Q: What is the target, and where does the binder sit on it?

A: It is a bacterial protein containing a putative restriction endonuclease domain. The binder, a nanobody, is modelled against a strand near the target's N-terminus, the surrounding loops and part of a helix. Every structure and outcome here is computed, by comparing predicted interfaces, rather than measured.

Q: Here is the target sequence: MLPDKKFISYEEFENIDIGNENLEFINGSVYMQAAPSVAHQTIVTNLSTEFGIYFRGKECRHFVSPFDVIFKNKDHKNKVQPDLTVICDRSGLNENNYIGIPTLVVEVLSPSTTSKDYIEKMNLYMQFGVKEYWIISPKSKTVEIFALSENGTYSEPIIYSKDDIVISEIFKDFSVRLQTLFI

And here is the starting nanobody: QVQLQESGGGLVQAGDSLRLSCAASGRGVKYLSMGWFRQAPGKEREFVAGISWIGGSTHYADFVKGRFTISRDNVKNTVYLQMNSLKPEDTAVYYCAASRRLNVADDPDDYDYWGQGTQVTVSS

In silico complex, binder last:
């Protein structure tokens, strides 16, 4: 049976049977993932290619959505499906999901993405300690990179636009020409 | 991708009834929660009624006080707002909205898709 309240438990979320695997659970709220556009898929495909080349022969791996990432501590459990996920601590990698803290997460905005969605995901990633968070806007053709500071918060982002070279804060030898992500 | 088209607005007298309709089309419309919002001149857009995808349950703003009923036809992907005992204070543009949030959503920021609105005018 599907509970219907403003905030539900993770246990209640797990009992939802709608025949669709594209659900996220964020702090009591259940979300259906939006269907991706060609622009969205272009960015994810291009970025995945660059990360794939970069991580070849290295310990870290990356994955693209749909891919379940489960954030879990003593009191909280959340399930997200980031557009791209970089994992360097592979101990949480299971047959069907990742239970742990990704090193880097990328979200590509869609026309339907609200300010509330944006803030909720940022707060979740910061709370659980995701070290680097990328927000890519197909509309404005920008990349914003948030890096986790020593006090556990995201500082002011570094914003890339136009013909900039995007450089990861954690993977300082990883770079990509911004314009190539959108074509 | 998701498109919402409201209809059924108009000019009525206080005490009258109106039924608003919202036809939803596009990919994924079956998996959306639906709601009605309204905006009077010079005021902020406010929640009126919602029907969540989970359980199909309904929720209403306090000012509704049993006068409005939201319902859903899942075959037609159409949501209705039956408005009874209309008051001049109900005069506003009414917006249909849809959300990827599958449990209760009563904040405009929870809604991903919006219609163009339909005018409801209630004269004294």
């Amino acid at each position: 049976m599907l509970p219907d309240k403003k905030f539900i438990s993770y246990e209640e979320f797990e009992n939802i049977d709608i025949g669709n695997e594209n659900l996220e659970f964020i702090n009591g709220s259940v979300y259906m993932q939006a269907a991706p556009s060609v622009a969205h898929q272009t960015i994810v495909t291009n970025l995945s290619t660059e990360f794939g080349i970069y991580f070849r022969g290295k310990e870290c791996r990356h994955f693209v959505s749909p891919f379940d990432v489960i954030f879990k501590n003593k009191d909280h459990k959340n399930k997200v499906q980031p557009d791209l996920t970089v994992i360097c601590d592979r101990s949480g990698l299971n047959e069907n999901n990742y239970i742990g803290i990704p090193t880097l997460v990328v979200e590509v905005l869609s026309p339907s993405t609200t300010s509330k969605d944006y803030i909720e995901k940022m707060n979740l990633y910061m709370q659980f300690g995701v070290k680097e968070y990328w927000i890519i806007s197909p509309k404005s053709k920008t990349v914003e990179i948030f890096a986790l500071s020593e006090n556990g918060t995201y500082s002011e982002p570094i914003i890339y636009s136009k013909d900039d070279i995007v450089i990861s804060e954690i993977f300082k030898d990883f770079s990509v020409r911004l314009q190539t992500l959108f074509i | 991708q998701v498109q919402l088209q409201e209809s059924g607005g108009g000019l009525v007298q206080a005490g009258d009834s109106l039924r608003l309709s919202c036809a939803a089309s596009g990919r994924g419309v079956k998996y959306l929660s639906m709601g009605w919002f309204r905006q009077a001149p010079g005021k902020e857009r406010e929640f009126v009624a919602g029907i969540s995808w989970i359980g199909g349950s309904t929720h209403y703003a306090d000012f509704v006080k049993g006068r409005f009923t939201i319902s859903r036809d899942n075959v037609k992907n159409t949501v209705y707002l039956q408005m009874n005992s209309l008051k001049p204070e109900d005069t506003a543009v009414y917006y249909c909205a849809a959300s990827r949030r599958l449990n209760v959503a009563d904040d405009p920021d929870d809604y991903d898709y919006w219609g163009q609105g339909t005018q409801v005018t209630v004269s004294s």

How do they meet?

A: Numbering runs sequentially along each chain, without an antibody scheme. In the binder's CDR3 loop, R100 and L102 pair backbone to backbone with target M32 and V30, while D106 and D110 form salt bridges with target K6 and K116. CDR1 and CDR2 add mostly nonpolar contacts. This is the initial working design, against which variants are judged unless a better one replaces it.

Q: Can R27L with Y113S be regarded as beneficial for engaging the target?

A: No, the pair is predicted to be inconsequential, and it is not kept. In CDR1, leucine rests against target A35 as arginine does, suggesting that this contact needs no charge. In CDR3, serine gives up the tyrosine's contact with target S112, but binder R100 gains a hydrogen bond to that residue, which may compensate.

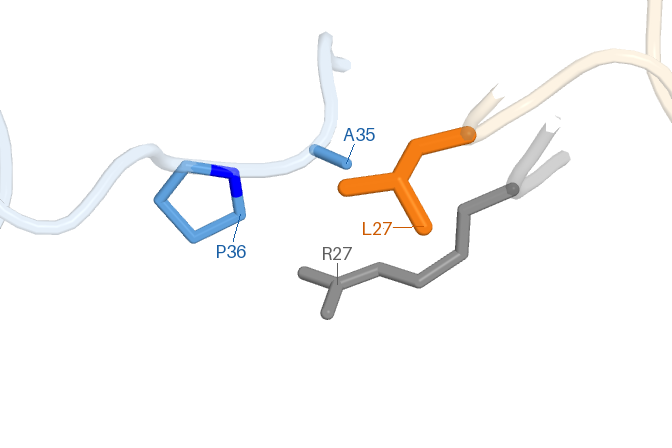
R27L near target A35 and P36, with the old side chain gray, the new one orange and target residues blue. In every panel, a dashed line is a polar contact in that particular model; the text goes by what most predictions agree on, which may be fewer bonds.

Q: Is the variant with I54Y and Y111L expected to keep, gain or lose binding?

A: It is likely to lose a great deal. In the working design, I54 of CDR2 lies against target L2 and V30, while Y111 of CDR3 only grazes target T114. The variant cannot be placed reliably. Tyrosine may be too bulky for that nonpolar patch, but either change could be responsible.

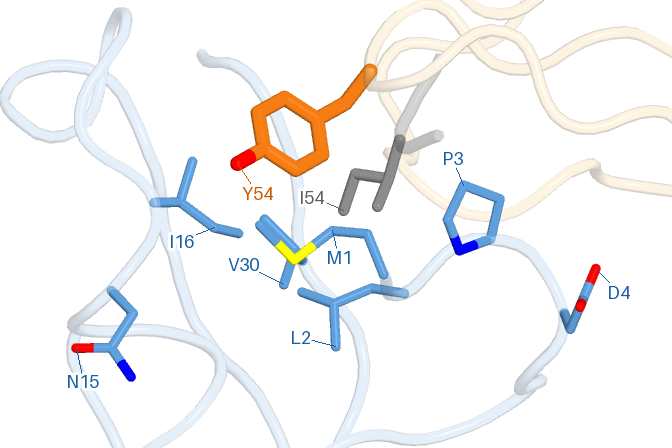
I54Y beside target L2, I16 and V30.

Q: What happens to binding with G55N and D110T?

A: Predicted binding decreases. G55 in CDR2 has no lasting target contact, whereas binder D110 pairs with the positive charge of target K116. Threonine cannot form that salt bridge, and replacing glycine may strain the loop. Both are inferences, since the variant's placement is uncertain.

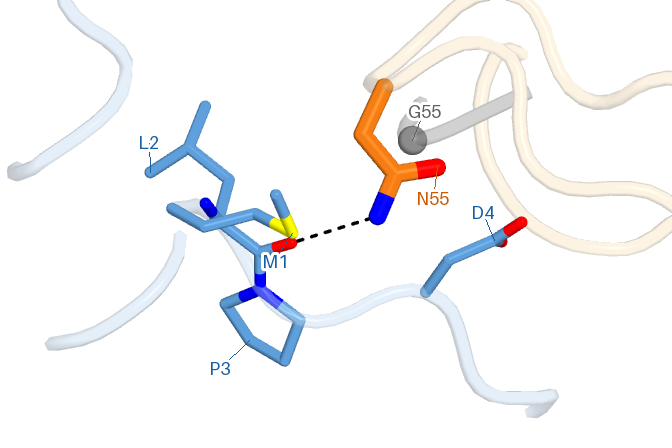
G55N near target L2, P3 and D4.

Q: True or false: the variant with W53L and D110Y binds less tightly than the working design.

A: True, it is predicted to bind far less tightly. The changes remove the CDR2 ring that covers target I18 and, again, the acid facing target K116. No dependable arrangement emerges. Losing that charge is a plausible cause, though it is not isolated here.

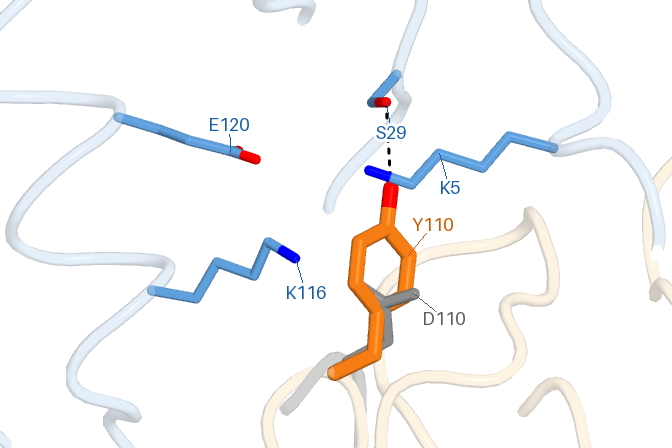
D110Y with target K5, S29, K116 and E120.

Q: Would the binder bind better or worse after R27Q and R101S?

A: Far worse, according to the prediction. Binder R27 simply touches target A35, but R101 in CDR3 hydrogen-bonds to the target's K6 backbone and S29, and lies against target Y31. Serine is probably too short to span these partners, although there is no trustworthy complex to confirm it.

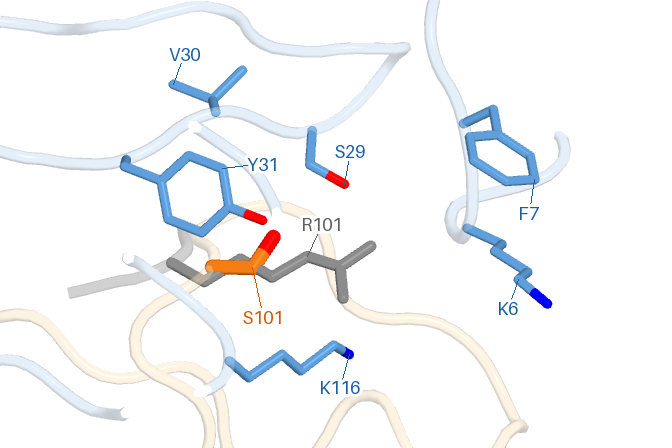
R101S among target K6, S29 and Y31.

Q: Can R100L alone be considered beneficial?

A: No, its computed effect is negligible, so the working design stands. Leucine keeps the backbone bond to target M32 and contact with A34, but loses packing against M32 and the salt bridge to target D117. Binder S52 and S57 also lose their hydrogen bonds to target D4. The arginine's charge appears dispensable.

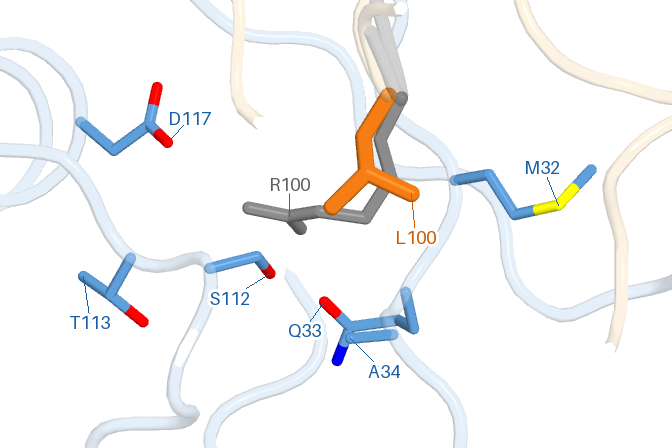
R100L beside target M32, A34 and D117.

Q: Should I expect I54L with R101W to keep, gain or lose binding?

A: Expect a large loss. Leucine reshapes the side chain facing target L2 and V30, while tryptophan replaces arginine's flexible, polar reach with a rigid ring system. That could disrupt the bonds to target K6 and S29, but the variant has no convincing docked position, and the changes cannot be separated.

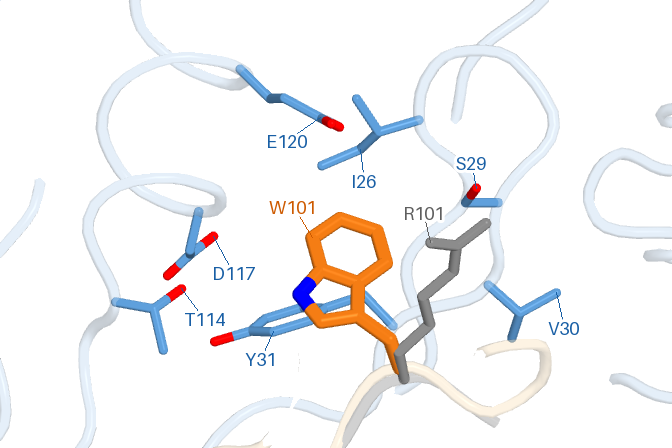
R101W near target S29, Y31 and D117.

Q: Suppose Y31S and H59G go in. What happens to binding?

A: Modelled binding decreases. Serine in CDR1 still meets target M32, with less surface to offer than tyrosine, and glycine in CDR2 loses a faint contact with target D4. Binder S52 and S57 release target D4, and binder I54 leaves target L2. A new contact between binder L102 and target L23 apparently does not make up the difference.

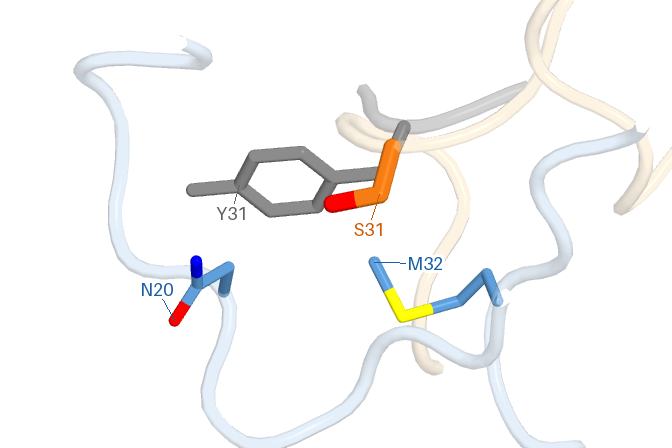
Binder Y31S with target N20 and M32.

Q: True or false: V104Q weakens binding relative to the working design.

A: False; it is predicted to bind more tightly, and becomes the working design. Like valine, this CDR3 glutamine sits against target D4 and K5. It adds a hydrogen bond from its backbone to D4 and another to the target's K6 backbone. An amide seems to suit this polar loop, even though binder R100 and D112 lose some packing.

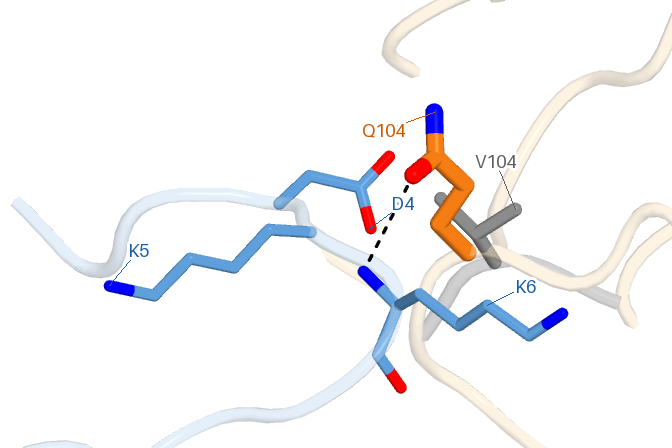
V104Q alongside target D4, K5 and K6.

Q: Is binding better or worse after W53F and R100L?

A: Better in the prediction, and both are carried forward. Phenylalanine retains target I18 but lets go of M32. Leucine trades the salt bridge to target D117 for a backbone bond to M32 and packing against M32 and A34. Binder Y31 also reaches target I18 and E21, and binder L32 meets target M32. The nonpolar surfaces may fit better, but R100L alone is neutral in the starting design, so neither change earns sole credit.

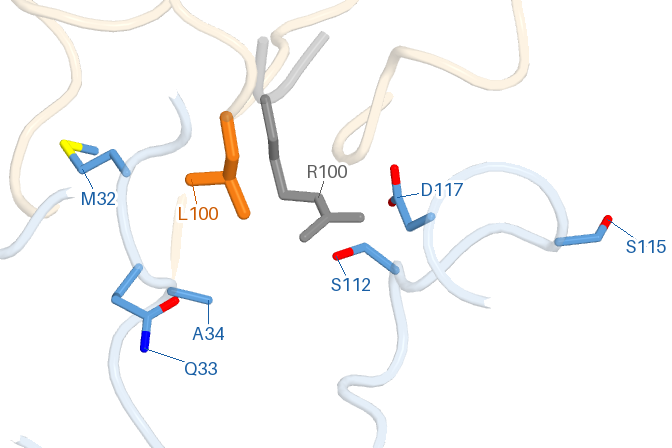
R100L with target M32, A34, S112 and D117.

Q: Do L100V and N103Y benefit engagement of the target?

A: No, they are predicted to be highly detrimental. N103 in CDR3 hydrogen-bonds to the target backbone at K6, G28 and V30, a network that a large tyrosine is unlikely to reproduce. Valine could also fit less well against target M32 and A34. How this variant would sit is unresolved.

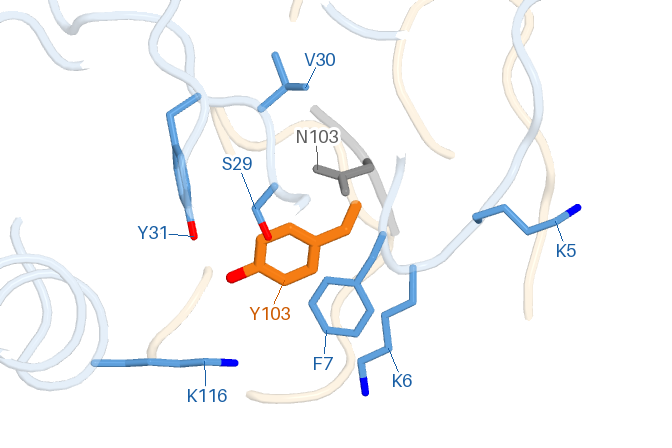
N103Y laid onto the earlier design's pose, near target K6, S29 and V30.

Q: With S52K and S57Y, is binding likely to be kept, gained or lost?

A: Likely lost, by a wide margin. Neither CDR2 serine holds a steady target contact in the current working design, and the variant finds no reliable position, so contacts do not explain this. Larger side chains might crowd the interface or distort the loop.

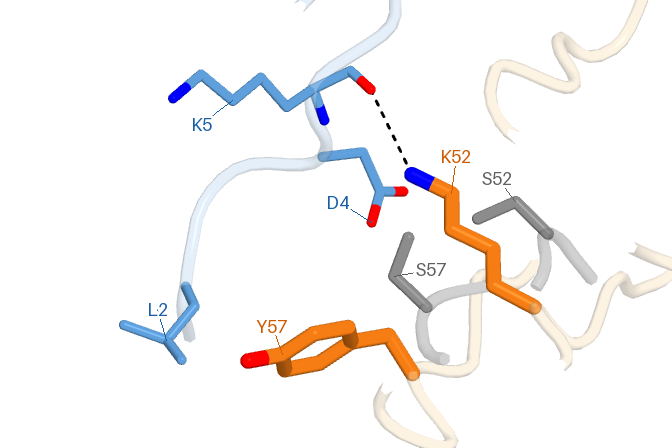
S57Y and S52K near target L2, D4 and K5.

Q: What does N103D do to binding?

A: Computed binding decreases. Aspartate keeps the bond to the target's V30 backbone and adds one to S29, but loses those to the K6 and G28 backbone. Binder R101 also loses its bond to target K6. Aspartate matches asparagine in size, yet its side chain cannot donate hydrogen bonds, which suggests that this spot needs a compact donor.

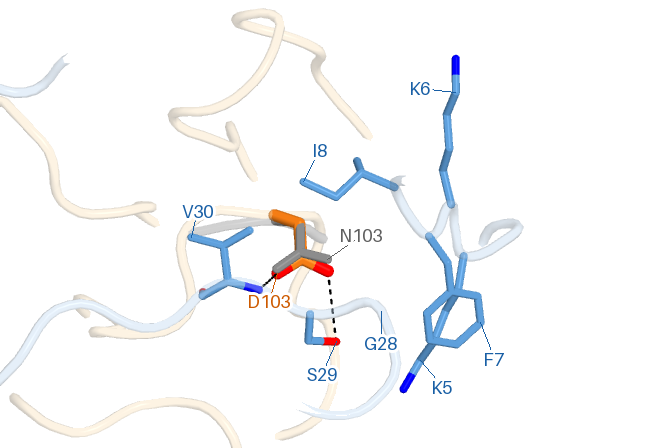
N103D among target K6, G28, S29 and V30.

Q: True or false: the variant with D106E and D112N binds less tightly than the working design.

A: False; tighter binding is predicted, and both CDR3 changes join the working design. Binder D112 sits near the like charge of target D117. Asparagine instead hydrogen-bonds to D117 and to the backbone of target S112, which it also rests against. Binder position 106 goes from brushing target K6 to no steady contact. Relieving repulsion is the likelier explanation, though D112N is not tested alone.

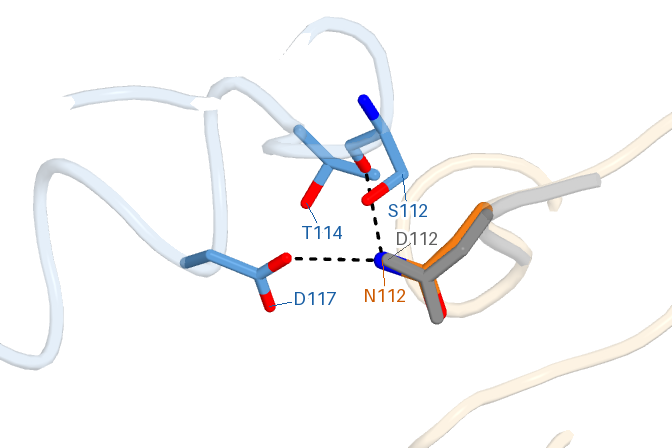
D112N beside target S112, T114 and D117.

Q: Would L100F with D107Y bind better or worse?

A: Worse, as modelled. Phenylalanine keeps leucine's contacts with target M32 and A34, and CDR3 position 107 stays at the fringe with either side chain. Binder E106 gains a salt bridge to target K6, while binder N103 and D110 lose packing against target S29 and K116, respectively. The added bulk may unsettle the loop, but the contacts give no clear cause.

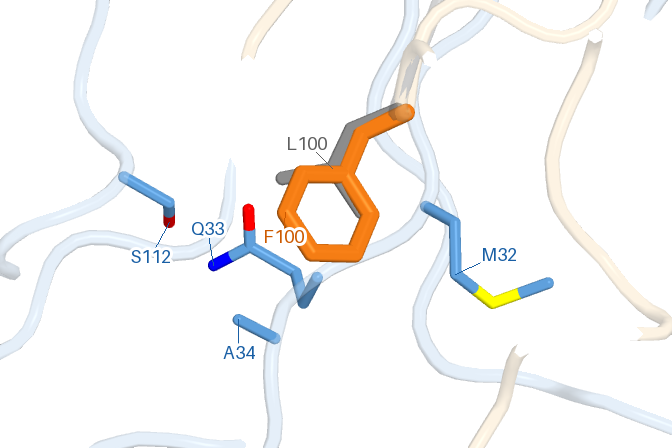
L100F near target M32, Q33 and A34.

Q: Can F53L be counted as beneficial?

A: No, it makes little predicted difference, and F53 stays. Leucine only skims target I18, where phenylalanine sits against it. Binder Y31 picks up target N20, and binder N103 loses packing against target S29. A ring seems optional here, which points toward D110Y in the earlier pairing with W53L, although the background differs.

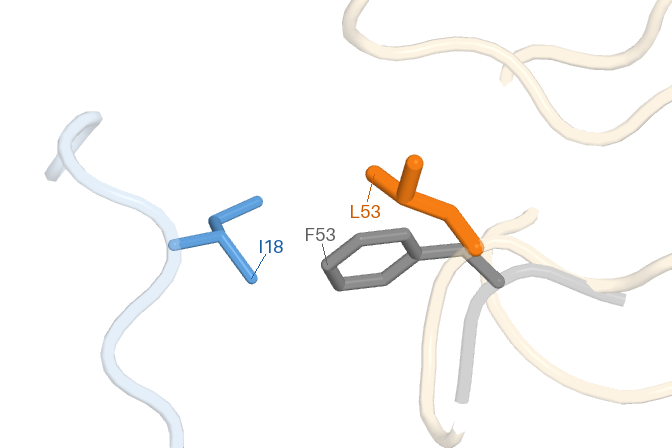
F53L next to target I18.

Q: Is R101G expected to keep, gain or lose binding?

A: It is expected to lose heavily. Glycine gives up the hydrogen bonds to target K6 and S29, leaving only glancing contact with target V30 and Y31, and the binder shifts position. This lone change isolates the importance of R101 and agrees with the losses in variants carrying serine or tryptophan there.

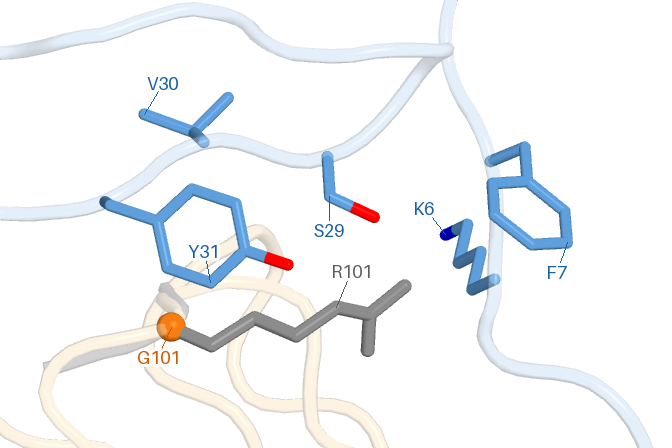
R101G with target K6, S29, V30 and Y31.

Q: Which design is best overall?

A: The one carrying W53F, R100L, V104Q, D106E and D112N. It is predicted to bind far better than the start, with a confidently modelled interface.

Its sequence is: QVQLQESGGGLVQAGDSLRLSCAASGRGVKYLSMGWFRQAPGKEREFVAGISFIGGSTHYADFVKGRFTISRDNVKNTVYLQMNSLKPEDTAVYYCAASLRLNQAEDPDDYNYWGQGTQVTVSS

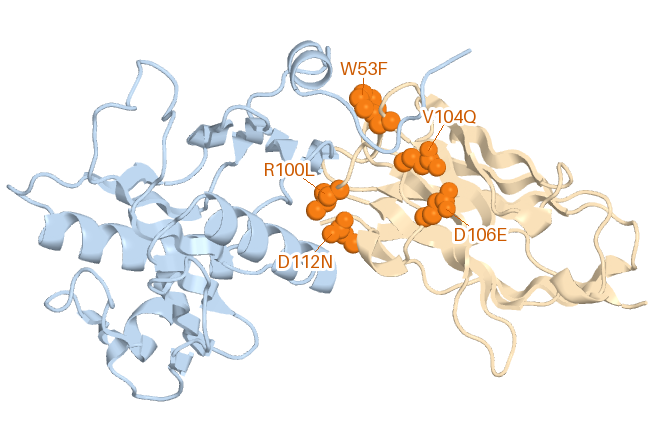
The final complex, with the target pale blue, the binder pale orange and side chains that differ from the start as orange spheres.

Q: What does this target want from a binder?

A: The predictions favor a CDR3 that pairs with the target backbone at V30 and M32, with binder L100 and L102 supplying nonpolar packing. They favor a long, polar arginine at binder position 101 and a compact amide at 103 to bond with the target around K6 and S29, plus glutamine at 104 against the N-terminal loop.

With less certainty, because the evidence comes from paired changes, they favor an acid at binder position 110 facing target K116 and a neutral amide at 112 facing target D117. Binder Y31, F53 and I54 cover the nonpolar surface around target I18, V30 and M32, with leucine tolerated at 53.

The predictions argue most clearly against replacing binder R101 or N103. They also suggest keeping binder positions 52 and 57 small, and avoiding added aromatic bulk at 54, 100 and 107.